# Substituting a nanobody's loops against a DUF6894 family protein

The target, a DUF6894 family protein from Hyphomicrobiales: MPRYYFNLVRSGEILPDSEGVDAPDDAAARRAAGDVIEEFRTLLSSQEREWEGWQLEIVDETGRVVAIIPLPKDCS

The starting nanobody, numbered sequentially like the target: QVQLVESGGGSVQAGGSLRLSCAASGNVSSIAQMGWFRQGPGKEREGVASIIILIGLPYYTDSVKGRFTISQDNAKNTIYLQMNSLKPEDTAMYFCAGEKGYRIRGIRESLMDYWGRGTQVTVSS

The two are predicted to dock like this:
């Protein structure tokens, strides 16, 4: 099963996903990323953090960028 | 070259509170996620809480949710674990740890790049 990594990226900065997620294809990886963003959204609603400019970058194990999805900047 | 130094451990009665600190030094810009593991008597080391440093996103194991709070002071390169409503079951050696990447649902022992020496927390009934 292919492996995808959900890196956190902002201008000039990258926080690499150290574990990754197994998914059968790009579409499944995008759905898994949606679940991750929803979980982050839940955690964000309990905190006032500066998320501006942060995005979730989906890459496959060859380094091909599948998608880049902005993180929600507030979740009040 | 990263050093992690824990402090704030000690003994407290059940229901009490303690605050652990972990100061990072050296190449601190390489650290993406930090957190706390603990190892109780006769038990395997388990993750307790973690935080993604630049974002401030926390994670907690279920047994400490609502009682423990992880926080950071990026100006001091330090994370804290505020431990409230302590129980005898929380008795353990607490270790600060850090990694160059992050894990979506908190820290995992095998992924850590840096470890502190640990600080003992003892909760008496």
């Amino acid at each position: 099963m292919p492996r995808y990594y959900f890196n956190l990226v902002r201008s000039g900065e990258i926080l690499p996903d150290s574990e990754g997620v197994d998914a059968p294809d790009d579409a499944a990886a995008r759905r898994a990323a949606g679940d991750v963003i929803e979980e982050f959204r839940t955690l964000l609603s309990s905190q006032e953090r500066e998320w501006e400019g942060w995005q979730l970058e989906i890459v496959d194990e060859t380094g091909r960028v599948v998608a880049i999805i902005p993180l929600p900047k507030d979740c009040s | 070259q990263v050093q992690l130094v824990e402090s704030g451990g000690g003994s407290v009665q059940a229901g009490g509170s303690l605050r652990l600190s972990c100061a990072a030094s050296g190449n601190v810009s390489s650290i993406a996620q930090m957190g706390w593991f603990r190892q109780g008597p006769g038990k395997e080391r388990e993750g307790v809480a973690s935080i993604i440093i630049l974002i401030g996103l926390p994670y907690y194991t279920d047994s400490v949710k609502g009682r423990f709070t992880i926080s950071q002071d990026n100006a001091k390169n330090t994370i804290y674990l505020q431990m409230n409503s302590l129980k005898p079951e929380d008795t353990a050696m607490y270790f600060c740890a850090g990694e160059k990447g992050y894990r979506i649902r908190g820290i995992r022992e095998s992924l850590m790049d840096y470890w502190g020496r640990g600080t003992q927390v003892t909760v008496s009934s």

The site included the target's hydrophobic L8, L15, F40, L43 and W54, a loop from P16 to E19, and acidic E39. The nanobody approached mainly through CDR2 (around positions 52–59) and CDR3 (around 99–111). All structures, and every verdict on binding, came from computation rather than experiment. Each round was compared with the baseline, the best design up to then.

## Round 1: L54P+L57Y

In CDR2, L54 lay against target L15 and W54, and L57 against target F40, L43 and W51. Predicted binding was reduced. P54 kept its partners, but Y57 lost target W51 and neighbouring I55 left target L8 and L15. A rigid proline or bulky ring may have displaced the loop.

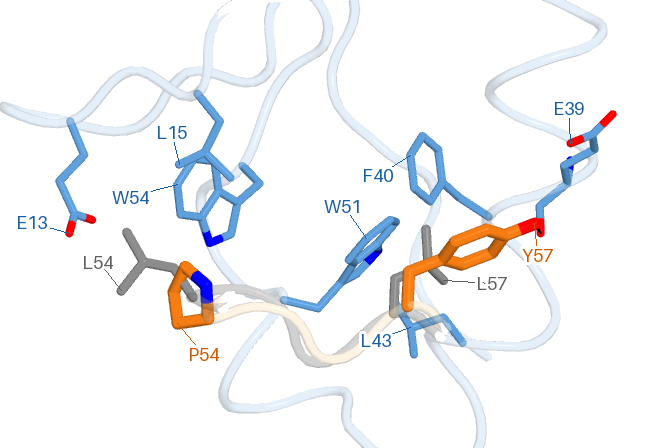
L57Y and L54P near target L15, F40 and W54, with old side chains gray, new ones orange and target residues blue. Only one of the repeated predictions is pictured each time, with dashes for its possible hydrogen bonds; a bond that most other predictions lack is treated as absent in the text.

## Round 2: A32F+L54I+L57V+R108N

CDR1's A32 touched target L15, both leucines met the hydrophobic patch, and R108 formed a salt bridge with target E19. This variant was far less likely to bind, by the model. F32 added target P16, but I54 and I55 left L15, and neutral N108 only grazed E19. Losing that charge pair plausibly contributed.

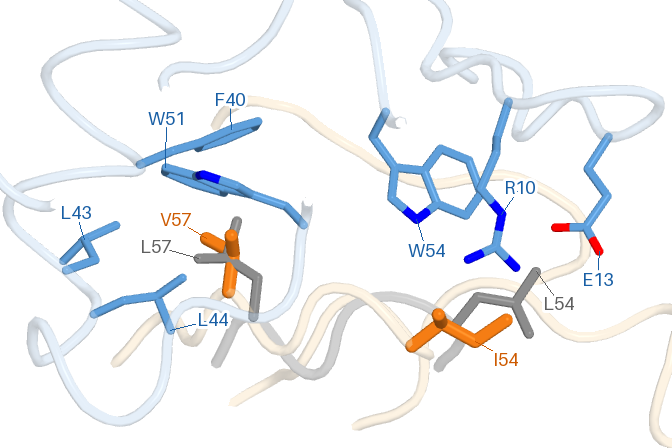
L57V and L54I near target F40, L44 and W54.

## Round 3: G56S+Y102M+R103G+R105T

G56 skimmed target Q47. Y102 hydrogen-bonded to the target's F6 backbone and P16–S18 loop, while R103 and R105 paired with target E19 and E39. The set was predicted to be strongly deleterious. No reliable pose emerged, perhaps because so many CDR3 anchors went together.

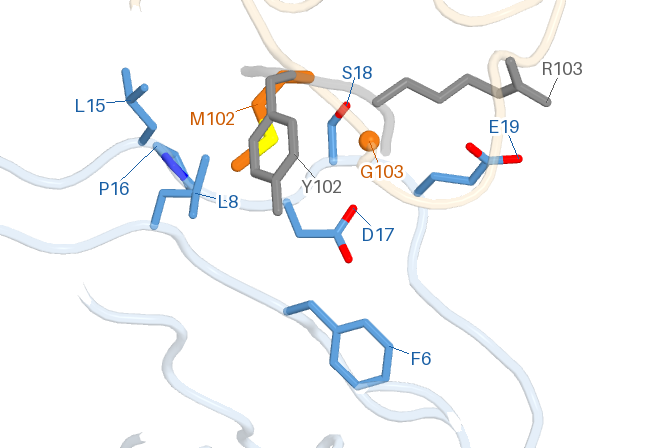
Y102M and R103G near target F6, P16 and E19.

## Round 4: I55L+G56S+P58T+E99Q

I55 touched target L8, L15 and W54, G56 and P58 made only glancing contacts, and E99 hydrogen-bonded to target S18. Predicted binding improved, making this the baseline.

S56 gained a backbone hydrogen bond to target R49, and T58 bonded to target Q47, including through the backbone. Q99 kept S18, while L55 retained only W54. Replacing proline frees a backbone NH, so polar anchoring of CDR2 is a plausible explanation, though no substitution was isolated.

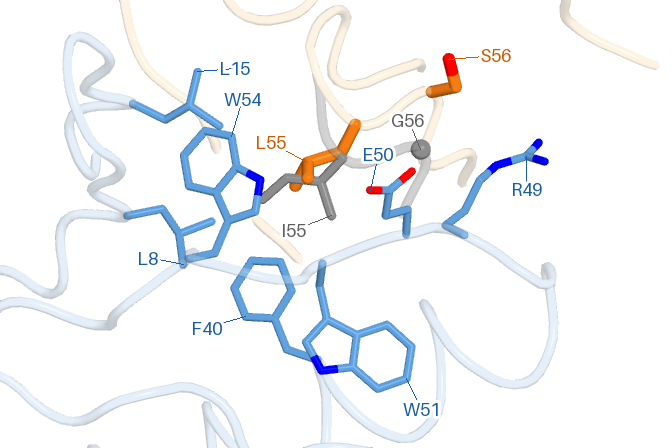
I55L and G56S near target R49, W51 and W54.

## Round 5: L54Y+L57K+I104F+R108N

L54 sat on target L15 and W54, L57 on F40, L43 and L44, and I104 on E39 and F40; R108 paired with target E19. Predicted binding fell sharply, with no dependable pose. Putting lysine on a hydrophobic surface while removing a salt bridge may have been costly.

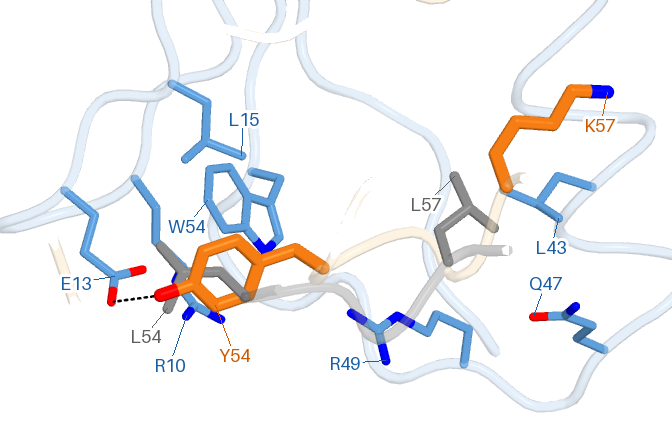
L57K and L54Y near target L15, L43 and W54.

## Round 6: Y102I+I104Y

Y102 reached the target's F6 backbone and packed against L8, L15 and F40, among others; I104 touched target E39 and F40. The swap was predicted to be beneficial and was carried forward.

Y104 took over the hydrogen bond to F6 and packed against target F6, L8, V36 and F40. I102 kept L8, L15 and the backbone pairing with target P16 and S18, which needs no particular side chain. The tyrosine apparently filled this hydrophobic pocket better from its new position.

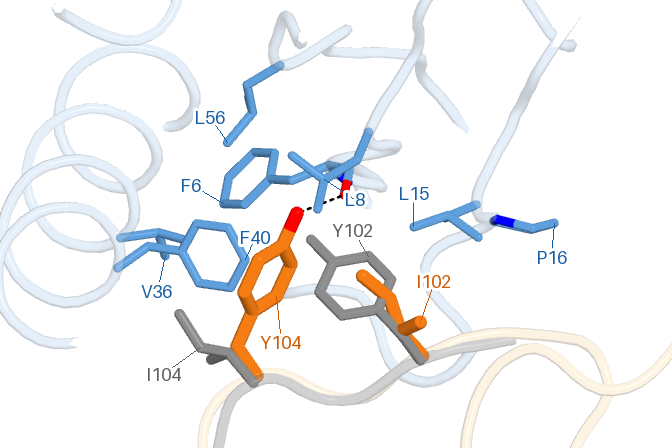
Y102I and I104Y near target F6, L8 and F40.

## Round 7: L54V+S56G+G101F+L111V

L54 contacted target W54, S56 held target R49, G101 brushed target P16 and S18, and L111 rested on target S18 and E19. The model found binding much less likely and gave no trustworthy pose. Phenylalanine may have crowded the backbone pairing next door.

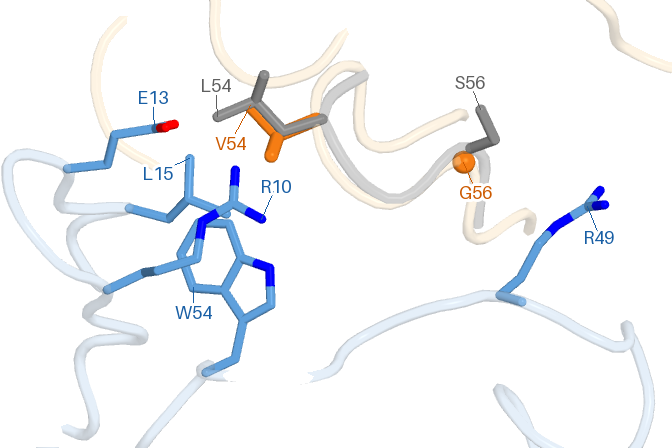
L54V and S56G, laid onto the baseline's pose, near target R49 and W54.

## Round 8: S56I+I102L+Y104L+R105N

S56 bonded to target R49, I102 covered target L8 and L15, Y104 occupied the pocket, and R105 paired with target E39. Predicted binding was greatly reduced, and the placement was uncertain. Leucine lacks tyrosine's ring and hydroxyl, one possible cause among several.

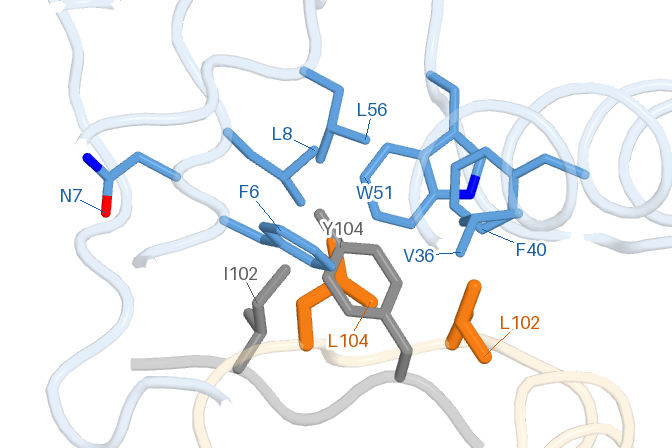
Y104L and I102L near target F6, L8 and F40.

## Round 9: A32I+L57I+T58I+R103F

A32 grazed target L15, L57 lay along the target's F40–Q47 helix, T58 bonded to Q47, and R103 paired with target E19. These substitutions were predicted to be highly deleterious. No pose was convincing; hydrophobic side chains probably could not replace the polar interactions at 58 and 103.

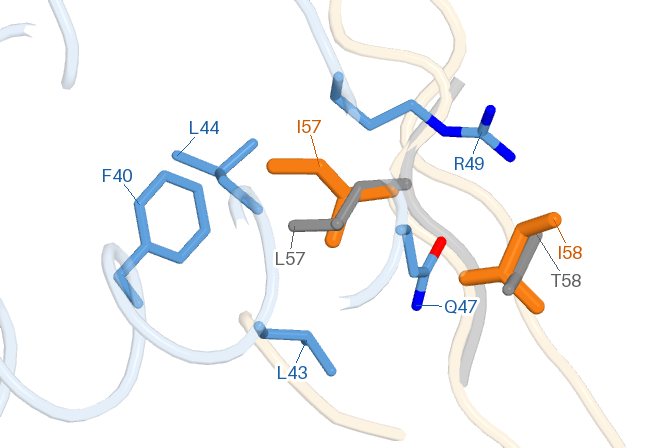
L57I and T58I, laid onto the baseline's pose, near target L43 and Q47.

## Round 10: L54R+L57H+K100Q+L111G

L54 met target W54, L57 the same helix, and L111 target S18 and E19, while K100 skimmed target P16. Predicted binding dropped steeply, leaving no credible pose. Stripping out these leucines likely sacrificed nonpolar packing.

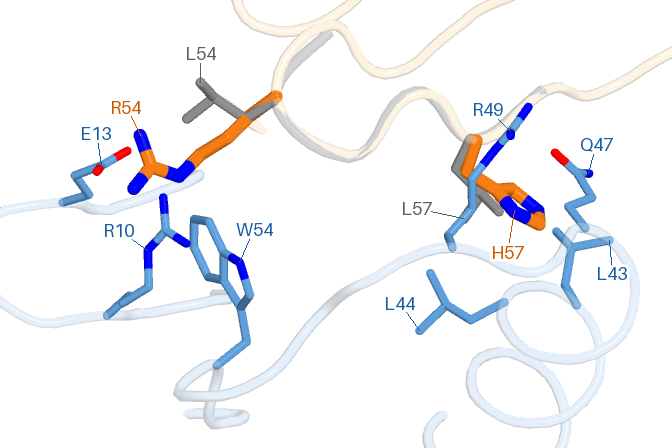
L57H and L54R, laid onto the baseline's pose, near target L43 and W54.

## Round 11: A32N+Q33E+L54A+L57V

A32 grazed target L15, Q33 had no stable partner, L54 touched target W54, and L57 met target F40, L43, L44 and Q47. The result was more likely to bind, by the model, and became the baseline.

N32 and A54 both packed against L15, A54 kept W54, V57 kept all but Q47, and L55 gained target W51. Smaller side chains may have let CDR2 settle closer. E33 made no lasting contact, so its role was unclear. L57V had also appeared in round 2, showing that a losing set need not condemn each member.

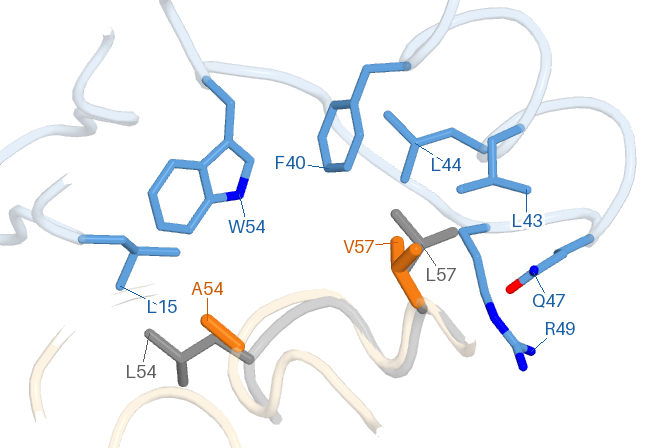
L57V and L54A near target L15, F40 and W54.

## Round 12: S56L+V57T+T58Y+R103L

S56 and T58 bonded to target R49 and Q47, V57 covered target F40, L43 and L44, and R103 paired with target E19. A large reduction in binding was predicted. T57, valine-sized but polar, kept only L44. The R49 bond shifted to L55, Y58 kept just its backbone bond, and L103 lacked the charge for E19, so the damage was probably shared.

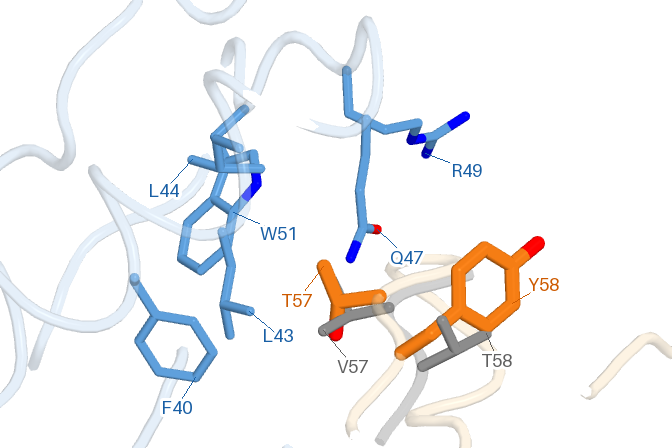
V57T and T58Y near target F40, L44 and Q47.

## Round 13: Q99N+K100M+G101Y+Y104L

Q99 bonded to target S18, K100 and G101 skimmed the target's P16–S18 loop, and Y104 filled the pocket. Binding became far less likely, by the model. Y101 added packing on that loop, but shorter N99 hardly reached S18, L104 lost target F6, and R103 left target E19. The added packing apparently could not offset the lost polar anchors.

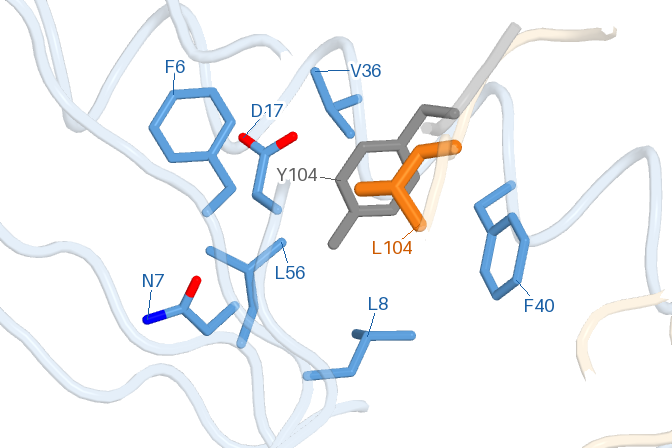
Y104L near target F6, L8, V36 and F40.

## Round 14: L55I+G101N+Y104V+L111I

L55 nestled among target F40, L44, W51 and W54, Y104 bonded to target F6, and G101 and L111 bordered target S18. The combination was predicted to be severely deleterious, with no reliable placement. Valine probably left the pocket underfilled.

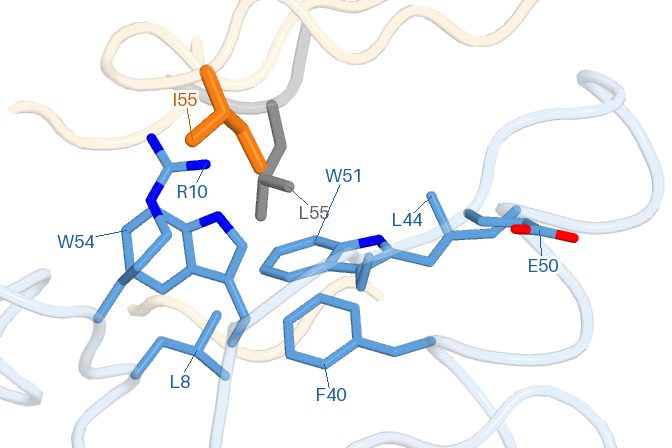
L55I near target F40, L44, W51 and W54.

## Round 15: N32F+S56K+Y59K+L111N

N32, S56, Y59 and L111 touched target L15, R49, L43 and S18, respectively. Predicted binding was reduced. F32 added target P16 and N111 bonded to the S18 backbone, but K56 kept only its backbone bond, R108 lost target E19, and A54 and L55 lost their contacts with target W54 and W51, respectively. Lysine beside R49 may also have been repelled.

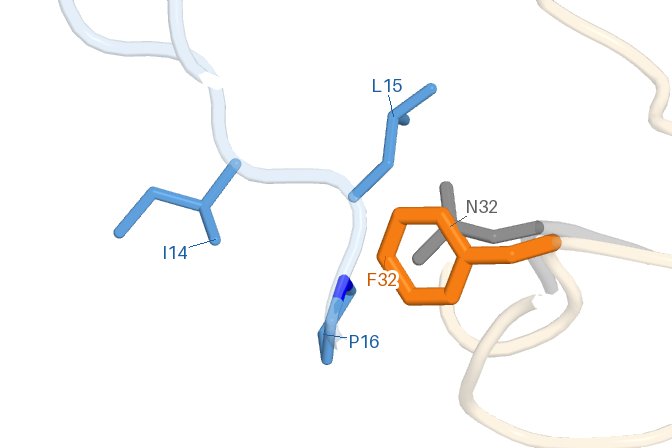
N32F near target I14, L15 and P16.

## Round 16: T58I+L111I

T58 hydrogen-bonded to target Q47, and L111 rested on target S18. The model predicted a strongly deleterious effect. I58 retained only the backbone bond, I111 barely reached the target, and R103's salt bridge to target E19 disappeared. Either the missing hydroxyl or a shifted CDR3 could be responsible.

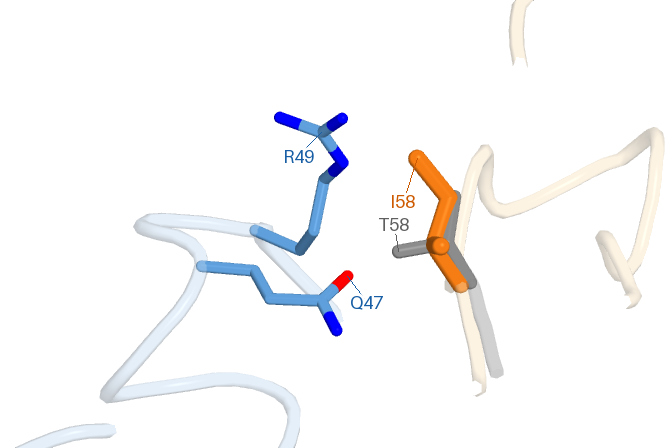
T58I near target Q47 and R49.

## Round 17: L55I+S56T

L55 packed against target F40, L44, W51 and W54, and S56 held target R49. This pair was less likely to bind, by the model. I55 lost L44, T56 lost R49, and binder I52 and V57 left F40. Both new residues branch near the backbone, which may have distorted the loop.

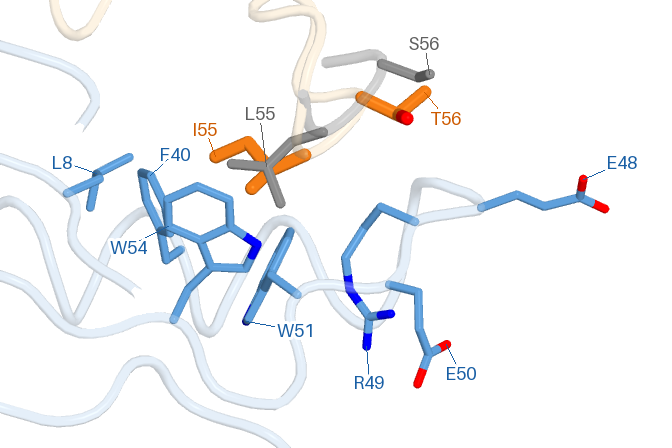
L55I and S56T near target F40, R49 and W51.

## Round 18: N32M+V57I+K100F+R108Y

N32 touched target L15, V57 the target's helix, and K100 barely reached target P16; R108 paired with target E19. Predicted binding was much reduced, and no pose could be trusted. Removing positive charge near the acidic loop was a possible cause.

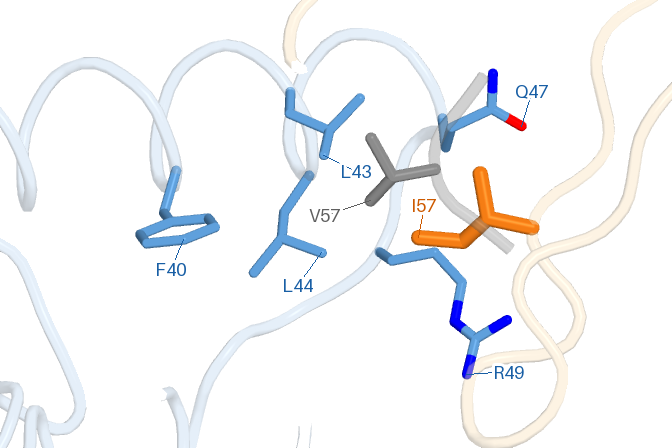
V57I near target F40, L43 and L44.

## Round 19: S56Q+K100W+R103K+Y104R

S56 held target R49, K100 skimmed target P16, R103 paired with target E19, and Y104 filled the pocket. The changes were predicted to be very deleterious. R104 formed salt bridges with target D17, E19 and E39 but abandoned F6 and L8. K103 lost its bridge, and binder I52 and L55 left target F40. New charge pairs seemingly could not replace a buried aromatic ring.

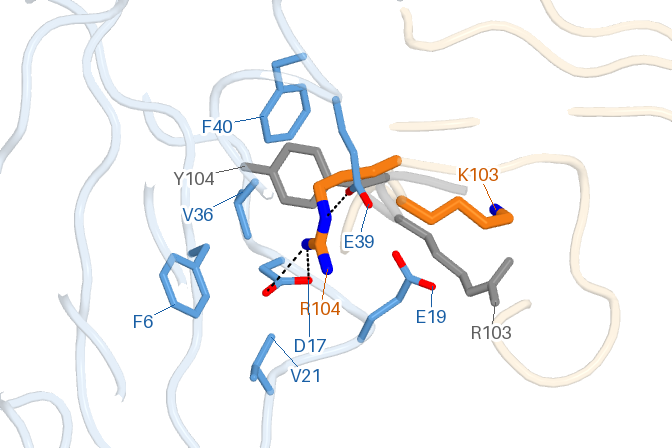
Y104R and R103K near target F6, D17, E19 and E39.

## The final design and what the target favors

The best design came from round 11 and included the substitutions of rounds 4 and 6. Its interface was modelled with confidence, and its predicted binding was greatly improved over the start.

Final sequence: QVQLVESGGGSVQAGGSLRLSCAASGNVSSINEMGWFRQGPGKEREGVASIIIALSVTYYTDSVKGRFTISQDNAKNTIYLQMNSLKPEDTAMYFCAGQKGIRYRGIRESLMDYWGRGTQVTVSS

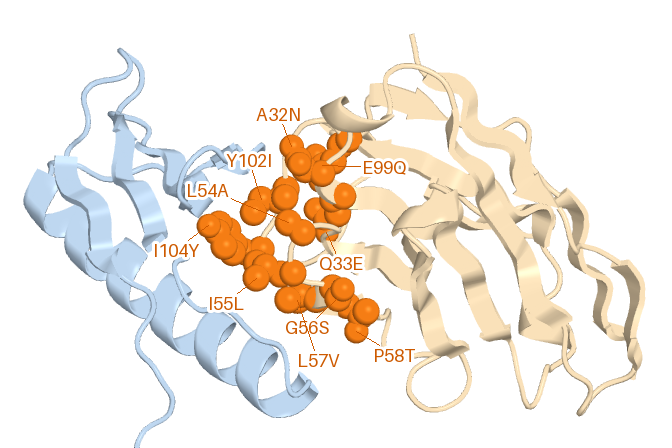
The final complex, with the target pale blue, the binder pale orange and side chains that differ from the start as orange spheres.

Because substitutions always came in groups, preferences at single positions are inferences. In CDR3, the predictions favor tyrosine at 104, filling the pocket of target F6, L8, V36 and F40 while bonding to the F6 backbone. They pair it with aliphatic I102, whose backbone meets target P16 and S18, with Q99 and L111 at target S18, and with arginines at 103 and 108 facing target E19.

In CDR2, they favor compact hydrophobic residues (A54, L55 and V57) against target L15, F40, L43, L44, W51 and W54, with small polar S56 and T58 holding target R49 and Q47.

The predictions argue against bulky or polar residues at 57, larger residues at 56 and 101, losing T58's hydroxyl, and trading Y104 or the E19-facing arginines for extra contacts elsewhere.